# Fitting a nanobody to the molybdopterin synthase sulfur carrier subunit

The surface this nanobody covers runs from a helix, across a short strand, to the neighboring loops, mixing hydrophobic side chains with polar and acidic ones. It belongs to the molybdopterin synthase sulfur carrier subunit from Gammaproteobacteria.

Target sequence: MTIKLCFFARFREKLAINEESYTLESTTCTVEQLLMQLAARGEVWSSLFDGSQNVLVAINQNMATLTSSVSDGDEVAFFPPVTGG

Starting nanobody (VHH) sequence: DVQLVESGGGLVQAGGSLRLSCAASGFTFGSTFMYWGRQAPGKGREWVSGIDSDGSATAYASSVKGRFTISRDNAKNTLYLQMNNLKPEDTALYYCVKRDLETDPDTHVITFTNYWGQGTQVTVSS

Backbone model:
């Protein structure tokens, strides 16, 4: 399947990209599985997606959970939570 | 309490193989993604490999892909890392990692808490 990854704020800044066309071999993918695959890229990717950073994920502009499914053609957005502290 | 106990490390010559084990307790192992990380002397922790709860999805760092195989036995609450064709750059303290993930129902923030074991030393001589 092919999806569009969109990166905002600190994620965009650290990765130096704002979007990417991403191809998966499997026909099924949860948000948690996607996070695992992104961490596998190493270096900055692992520091963002290995559990050291809190993250918000949206699929097609709808907020998602770890078990939400990602489908072919989806837009998946990653951004940090807004914190008052 | 979450406990992760790694074993199987040792001294091995380049080209050799080792199989690491991680005995897990204190949580529902079969419902949890599991990971291996490593830390070489004087370096930060490196993500090595991950596996989903039933073993159907795996991921590998490019430096180990094709040489390392992650697997799990949910009946024995054990995570494995088969390491083949070892190289001196694979020398590190290897950690089993449990990620405790939670989605806040109001904010949708995904919060990560990582639990690491003590680690098992792998030393690859040239």
């Amino acid at each position: 399947m092919t999806i569009k990854l969109c990166f905002f704020a600190r994620f965009r800044e650290k990765l130096a990209i704002n979007e990417e066309s991403y191809t998966l071999e499997s026909t099924t993918c949860t948000v948690e599985q996607l996070l695992m695959q992104l961490a596998a890229r190493g270096e900055v990717w692992s520091s963002l997606f290995d559990g050291s950073q809190n993250v918000l994920v949206a699929i097609n502009q709808n907020m998602a959970t770890l078990t939400s499914s990602v489908s072919d053609g989806d837009e998946v957005a990653f951004f940090p939570p807004v914190t008052g502290g | 309490d979450v406990q992760l106990v790694e074993s199987g490390g040792g001294l091995v010559q380049a080209g050799g193989s080792l199989r690491l084990s991680c005995a897990a307790s204190g949580f529902t192992f079969g419902s949890t993604f599991m990971y291996w990380g490593r830390q070489a002397p004087g370096k930060g922790r490196e993500w090595v490999s991950g596996i989903d709860s039933d073993g159907s999805a795996t991921a590998y760092a490019s430096s180990v892909k094709g040489r390392f195989t992650i697997s799990r036995d949910n009946a024995k609450n054990t995570l494995y890392l088969q390491m083949n064709n070892l190289k001196p750059e694979d020398t590190a303290l290897y950690y089993c990692v449990k990620r405790d993930l939670e989605t806040d129902p109001d904010t949708h923030v995904i919060t990560f808490t990582n639990y690491w074991g003590q680690g098992t030393q792998v030393t690859v001589s040239s």

All structures and outcomes here are computed predictions, and none has been measured. Residues are numbered sequentially along each chain, without an antibody numbering scheme.

At the start, the binder's CDR1 and CDR2 loops and framework residue W47 cover the target helix from E32 to A40. CDR3 reaches the target strand V55 to V57 and the loops around D50 and L66. Each design edits the parent sequence, meaning the best binder so far.

## 1. F33N+T111L

Q: What happens with F33N+T111L, which makes CDR1 more polar and CDR3 more hydrophobic?

A: Predicted binding is greatly reduced, and the parent sequence stays. Binder F33 rests against target E32, Q33 and M36, while binder T111 only grazes target N54. The edited nanobody cannot be placed reliably. Lost helix packing is a plausible cause, but the edits cannot be judged separately.

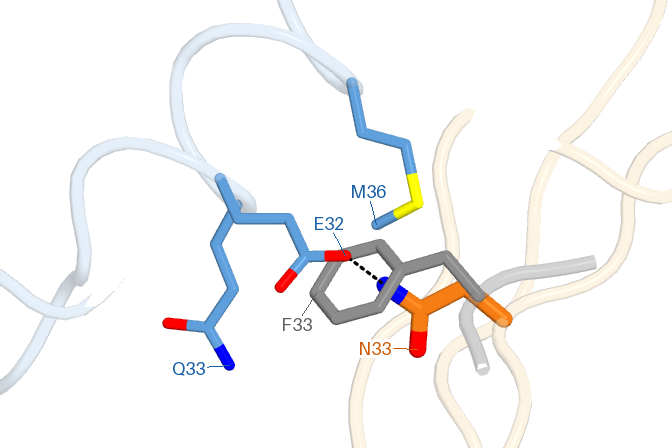
F33N is shown with the old side chain in gray, the new one in orange, and target E32, Q33 and M36 in blue. Here and below, any dashes link polar atoms that lie close in one sampled model; the discussion ignores those that don't recur across predictions.

## 2. R99Q+H108Y

Q: How does CDR3 respond to R99Q+H108Y, which removes a positive charge and enlarges a ring?

A: The design is predicted to bind more tightly and becomes the parent sequence. Q99 keeps arginine's hydrogen bond to the target D50 backbone without pressing against that residue. Y108 lies on target M63, as histidine does, and also reaches T65. Elsewhere, binder W47 replaces Y35 against target M36, and binder I110 gains target L35. Either edit, or both, could be responsible.

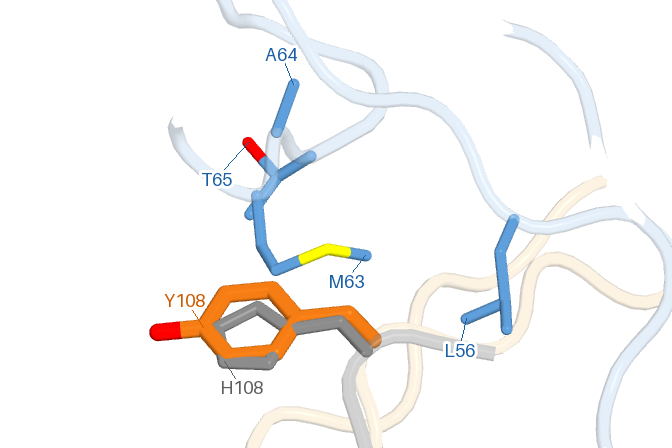
H108Y is shown beside target L56, M63, A64 and T65.

## 3. F112Y

Q: What does adding a hydroxyl in CDR3 through F112Y do?

A: Predicted binding is essentially unchanged, so the edit is not kept. The ring stays against target G51 but trades V55 for D50 and Q53, and binder W47 loses target M36. The more polar ring seems to find more polar neighbors for no net gain.

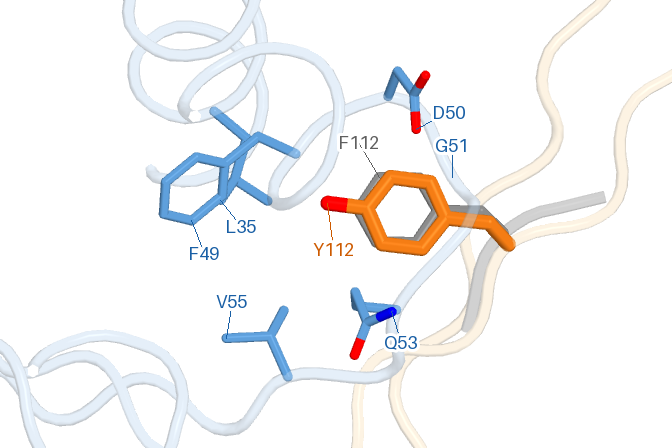
F112Y appears with target D50, G51, Q53 and V55.

## 4. F33L

Q: How does F33L, a smaller hydrophobic side chain in CDR1, fare?

A: It is computed to be favorable and joins the parent sequence. Leucine keeps the contacts with target E32 and M36 and gives up Q33. It may fit the helix more comfortably than a broad ring, though the contacts alone do not explain the gain.

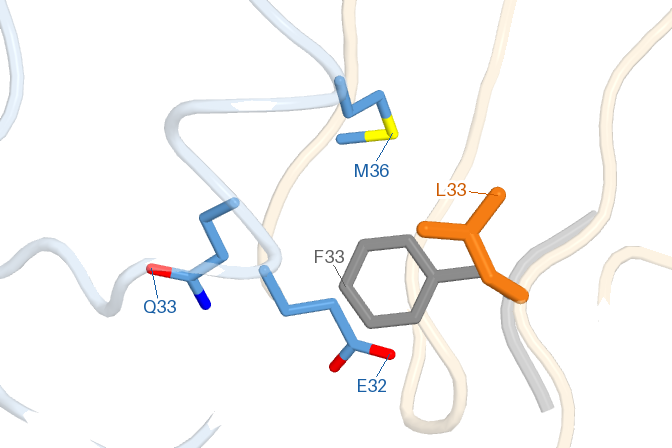
F33L is drawn against target E32, Q33 and M36.

## 5. I110R

Q: What follows when I110R puts a long, charged side chain in CDR3?

A: The edit is predicted to destabilize the complex severely and is dropped. Binder I110 nestles among target L35, V55, V57 and L66, and its backbone hydrogen bonds to that of V55. With arginine, no dependable bound arrangement emerges, probably because this hydrophobic pocket offers little to offset burying a charge.

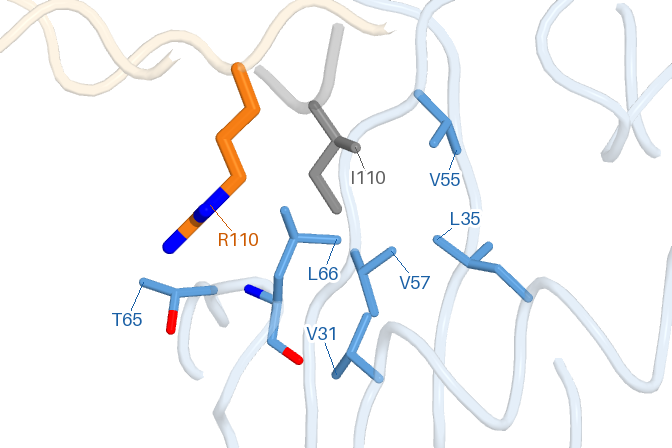
I110R is laid onto the earlier design's pose, among target L35, V55, V57 and L66.

## 6. Q99R

Q: What if Q99R restores the starting residue at this CDR3 position?

A: The design is predicted to bind far more weakly, so Q99 stays. Glutamine hydrogen bonds to the target D50 backbone. Arginine does too, while also bonding to the F49 backbone and leaning on D50, but binder W47 loses target M36. Extra contacts need not help: the cost of accommodating a large, charged group may outweigh them. This suggests that R99Q contributes to the gain in design 2.

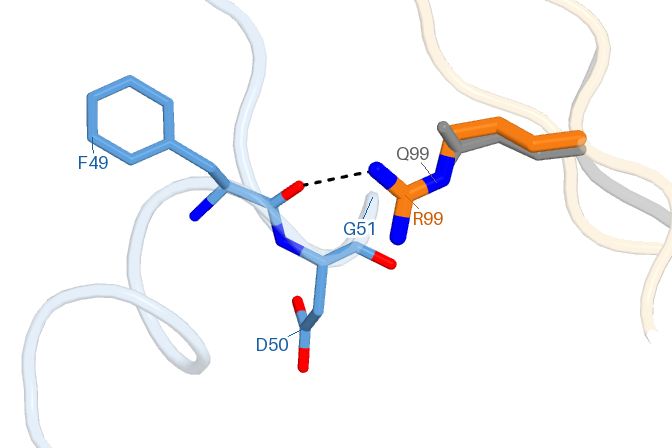
Q99R is shown near target F49, D50 and G51.

## 7. D52E

Q: What is the effect of lengthening an acidic CDR2 side chain with D52E?

A: Predicted binding is reduced, and D52 remains. Both residues hydrogen bond to target Q33, and glutamate also rests against it. However, the longer side chain brings its negative charge close to target E32, so repulsion is a likely explanation.

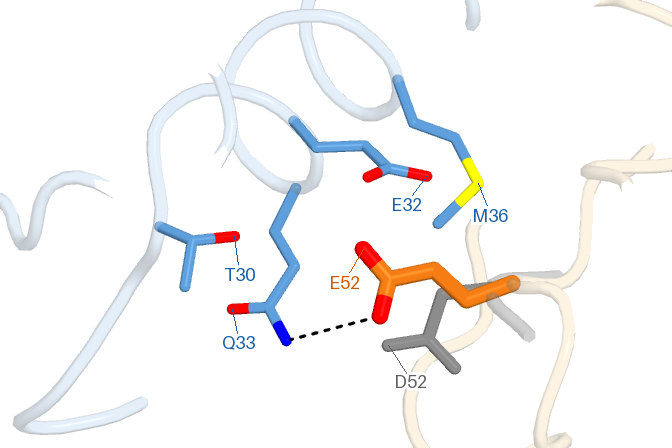
D52E appears beside target T30, E32, Q33 and M36.

## 8. Y108G

Q: What happens when Y108G removes a CDR3 side chain?

A: The edit is computed to be strongly unfavorable and is set aside. Tyrosine covers target M63 and T65, whereas glycine merely brushes V55, L56 and A64. The lost packing probably matters, and glycine may also make the loop more flexible and costlier to hold in place.

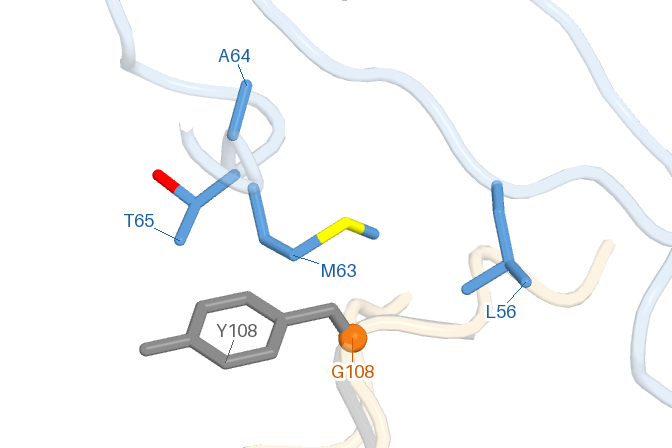
Y108G is drawn with target L56, M63, A64 and T65.

## 9. T103H

Q: How does T103H, exchanging a small polar residue for a ring in CDR3, turn out?

A: The design is predicted to bind more weakly, so the parent sequence keeps T103. Both residues touch target T65, but only threonine hydrogen bonds to the target L66 backbone. Its short side chain appears to offer a geometry that histidine does not reproduce.

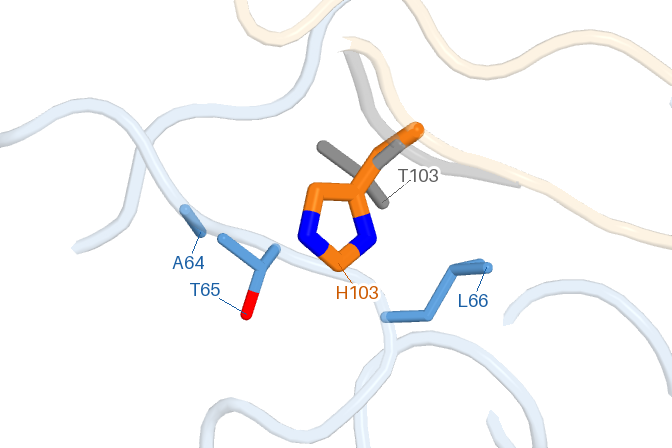
T103H is shown next to target A64, T65 and L66.

## 10. T58L

Q: What does T58L, a more hydrophobic residue in CDR2, change?

A: Predicted binding stays about the same, and T58 is retained. Either residue hydrogen bonds to target Q37 through its own backbone, which probably explains why swapping the side chain matters so little.

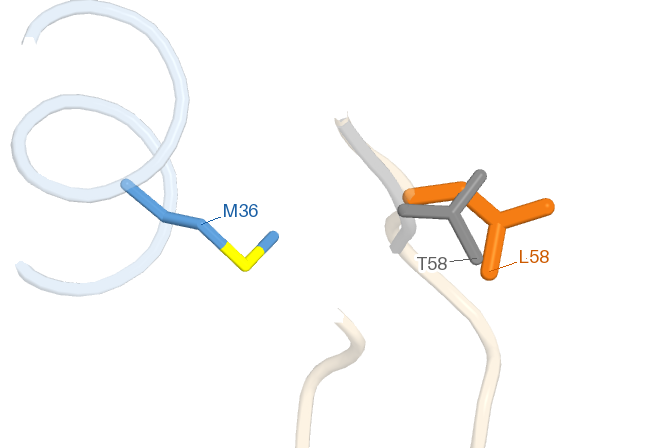
T58L is drawn with target M36.

## 11. L101N+I110W

Q: What comes of L101N+I110W, placing an amide and a large aromatic group in CDR3?

A: Predicted binding falls sharply, and neither edit is kept. In the parent sequence, L101 touches target L66 and I110 occupies the adjoining hydrophobic pocket. The new design has no reliable placement on the target. Tryptophan may overfill the pocket and asparagine may sacrifice nonpolar contact, but their shares are unknown.

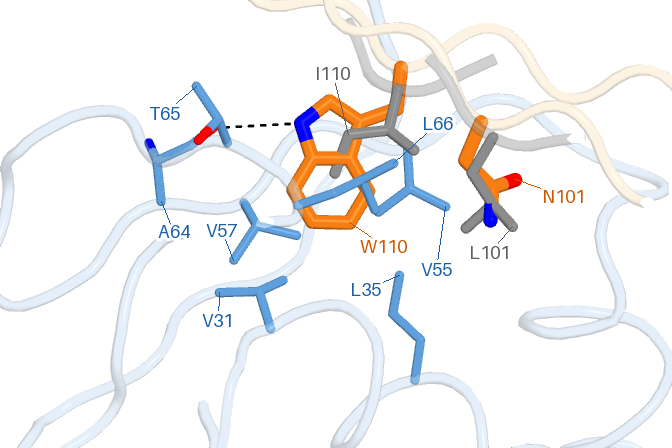
L101N+I110W is shown with target residues including L35, V55, V57 and L66.

## 12. I110F

Q: How does I110F, an aromatic edit made alone, compare with the parent sequence?

A: It is predicted to destabilize the complex greatly, so I110 stays. Phenylalanine preserves isoleucine's pocket contacts and backbone hydrogen bond, and adds target V31, A64 and T65. Its neighbors adjust: binder L101 meets target E32, binder F112 meets target L35 and F49, and binder Q99 loses its bond to the target D50 backbone. The larger ring may fit only by disturbing the rest of CDR3.

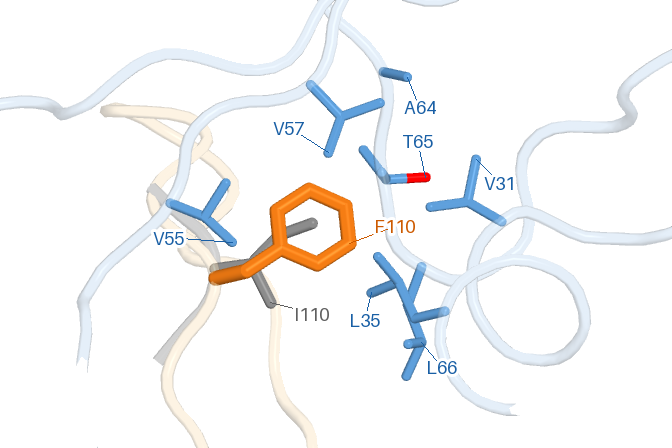
I110F appears among target V31, L35, V55, V57, A64, T65 and L66.

## 13. V109Q

Q: What results from V109Q, a longer and more polar side chain in CDR3?

A: The edit is computed to be unfavorable and is not carried forward. Valine sits against target N54, L56 and P81, while glutamine loses L56. A compact hydrophobic group seems better matched to the leucine and proline here.

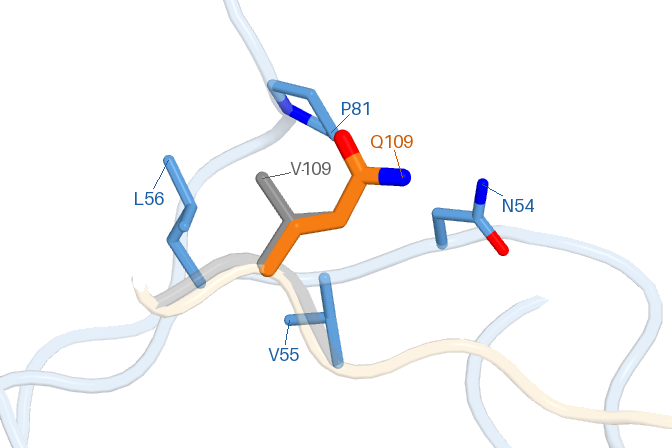
V109Q is shown beside target N54, V55, L56 and P81.

## 14. Y35H

Q: What happens when Y35H installs a smaller ring in CDR1?

A: Predicted binding is reduced, leaving the parent sequence as it is. Tyrosine only skims target D50, and histidine only skims M36. Elsewhere, binder W47 trades target M36 for S46, and the hydrogen bonds from binder T58 to target Q37 and binder Q99 to target D50 disappear. Y35 may therefore help position the surrounding interface.

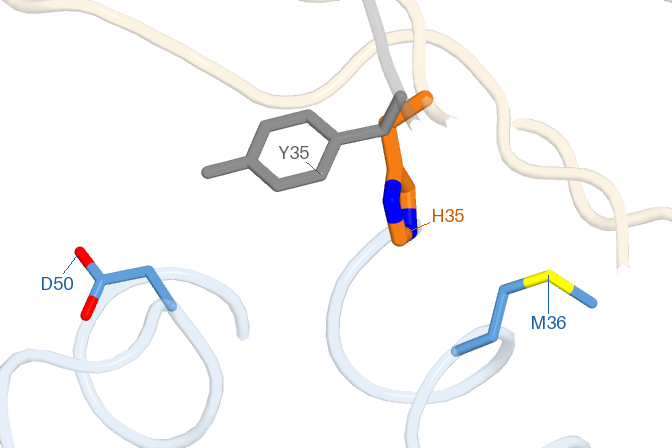
Y35H is drawn with target M36 and D50.

## 15. Y35R+G50D

Q: How does Y35R+G50D, adding opposite charges to CDR1 and CDR2, fare?

A: The design is predicted to bind much more weakly and is discarded. In the parent sequence, binder Y35 lightly touches target D50, and binder G50 lightly touches target M36. After the edits, the bound arrangement is uncertain. Charge or bulk near the methionine could be the problem, though neither edit can be singled out.

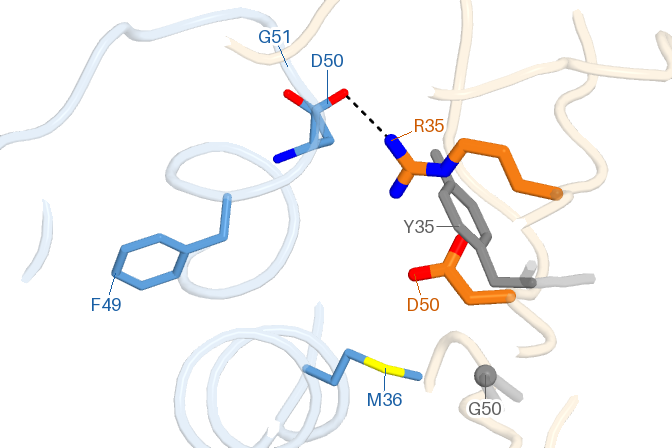
Y35R+G50D appears with target M36, F49, D50 and G51.

## 16. G50A

Q: What does adding a methyl group to CDR2 with G50A do?

A: It is computed to be highly unfavorable, and glycine stays. Alanine presses on target M36, which glycine hardly reaches, and binder Y35 now meets M36 too. Binder W47 shifts from target M36 and A40 to S46 and D50, while binder T58 loses its bond to target Q37. The space that glycine leaves seems to let the helix seat properly.

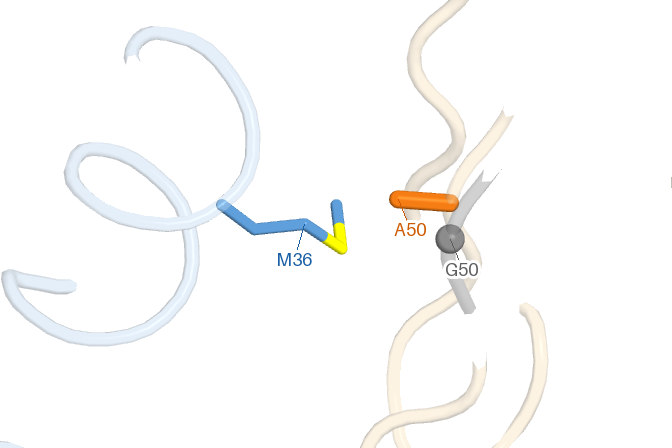
G50A is shown next to target M36.

## 17. E102T

Q: What if E102T removes a negative charge from CDR3?

A: Predicted binding is effectively unchanged, and the parent sequence retains E102. Both side chains make only glancing contact with target L66, consistent with a position at the edge of the interface.

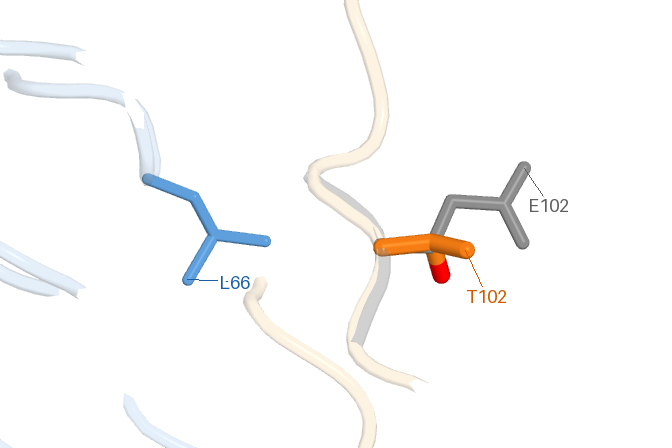
E102T is drawn near target L66.

## 18. Y108F

Q: What is the effect of taking a hydroxyl off CDR3 with Y108F?

A: The edit is computed to be roughly neutral, so Y108 remains. Phenylalanine covers target M63 and T65 just as tyrosine does. Together with Y108G, this suggests that the ring matters and the hydroxyl adds little.

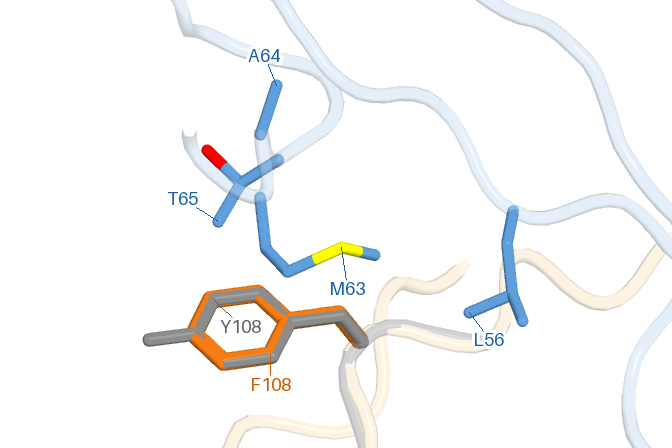
Y108F appears beside target L56, M63, A64 and T65.

## 19. L101M

Q: How does L101M, an unbranched hydrophobic side chain in CDR3, turn out?

A: It is predicted to stabilize the complex and enters the parent sequence. Methionine keeps leucine's contact with target L66 and also reaches E32. Its length and flexibility probably let it span the gap between the target's loop and helix.

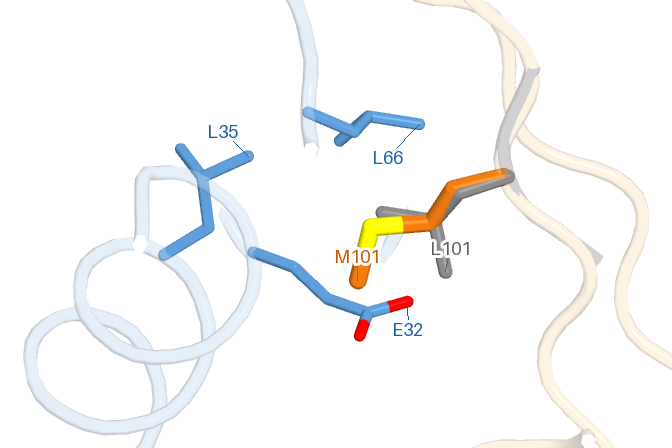
L101M is shown with target E32, L35 and L66.

## The resulting nanobody

Design 19 is the best overall. It carries F33L+R99Q+L101M+H108Y and is predicted to bind far more tightly than the starting nanobody, with a confidently modelled interface.

Final sequence: DVQLVESGGGLVQAGGSLRLSCAASGFTFGSTLMYWGRQAPGKGREWVSGIDSDGSATAYASSVKGRFTISRDNAKNTLYLQMNNLKPEDTALYYCVKQDMETDPDTYVITFTNYWGQGTQVTVSS

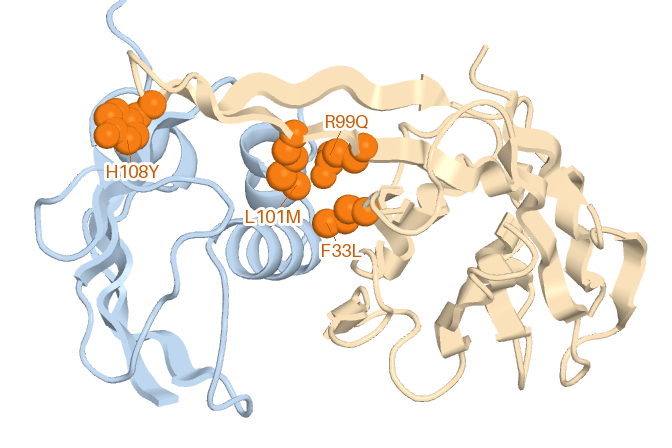
The whole final complex shows the target in pale blue and the binder in pale orange, with side chains that differ from the start as orange spheres.

## What this target wants from a binder

At the pocket formed by target L35, V55, V57 and L66, the predictions favor a medium-sized, branched hydrophobic residue, binder I110, with its backbone bonded to target V55. Around it, they favor compact V109 against target L56 and P81, tyrosine or phenylalanine at binder position 108 over target M63 and T65, and flexible M101 between target E32 and L66.

Along the target helix, they favor binder L33 and W47 against target M36, with binder G50 leaving room and Y35 apparently supporting the arrangement. The preferred polar side chains are short or neutral: binder D52 for target Q33, and binder Q99 and T103 for the backbones of target D50 and L66, respectively. Binder positions 58, 102 and 112 tolerate the edits tried.

The predictions argue against arginine or aromatic bulk at binder position 110, arginine at 99, glycine at 108, glutamine at 109, and histidine at 35 or 103. They also disfavor a longer acid near target E32, and even a methyl group at binder position 50.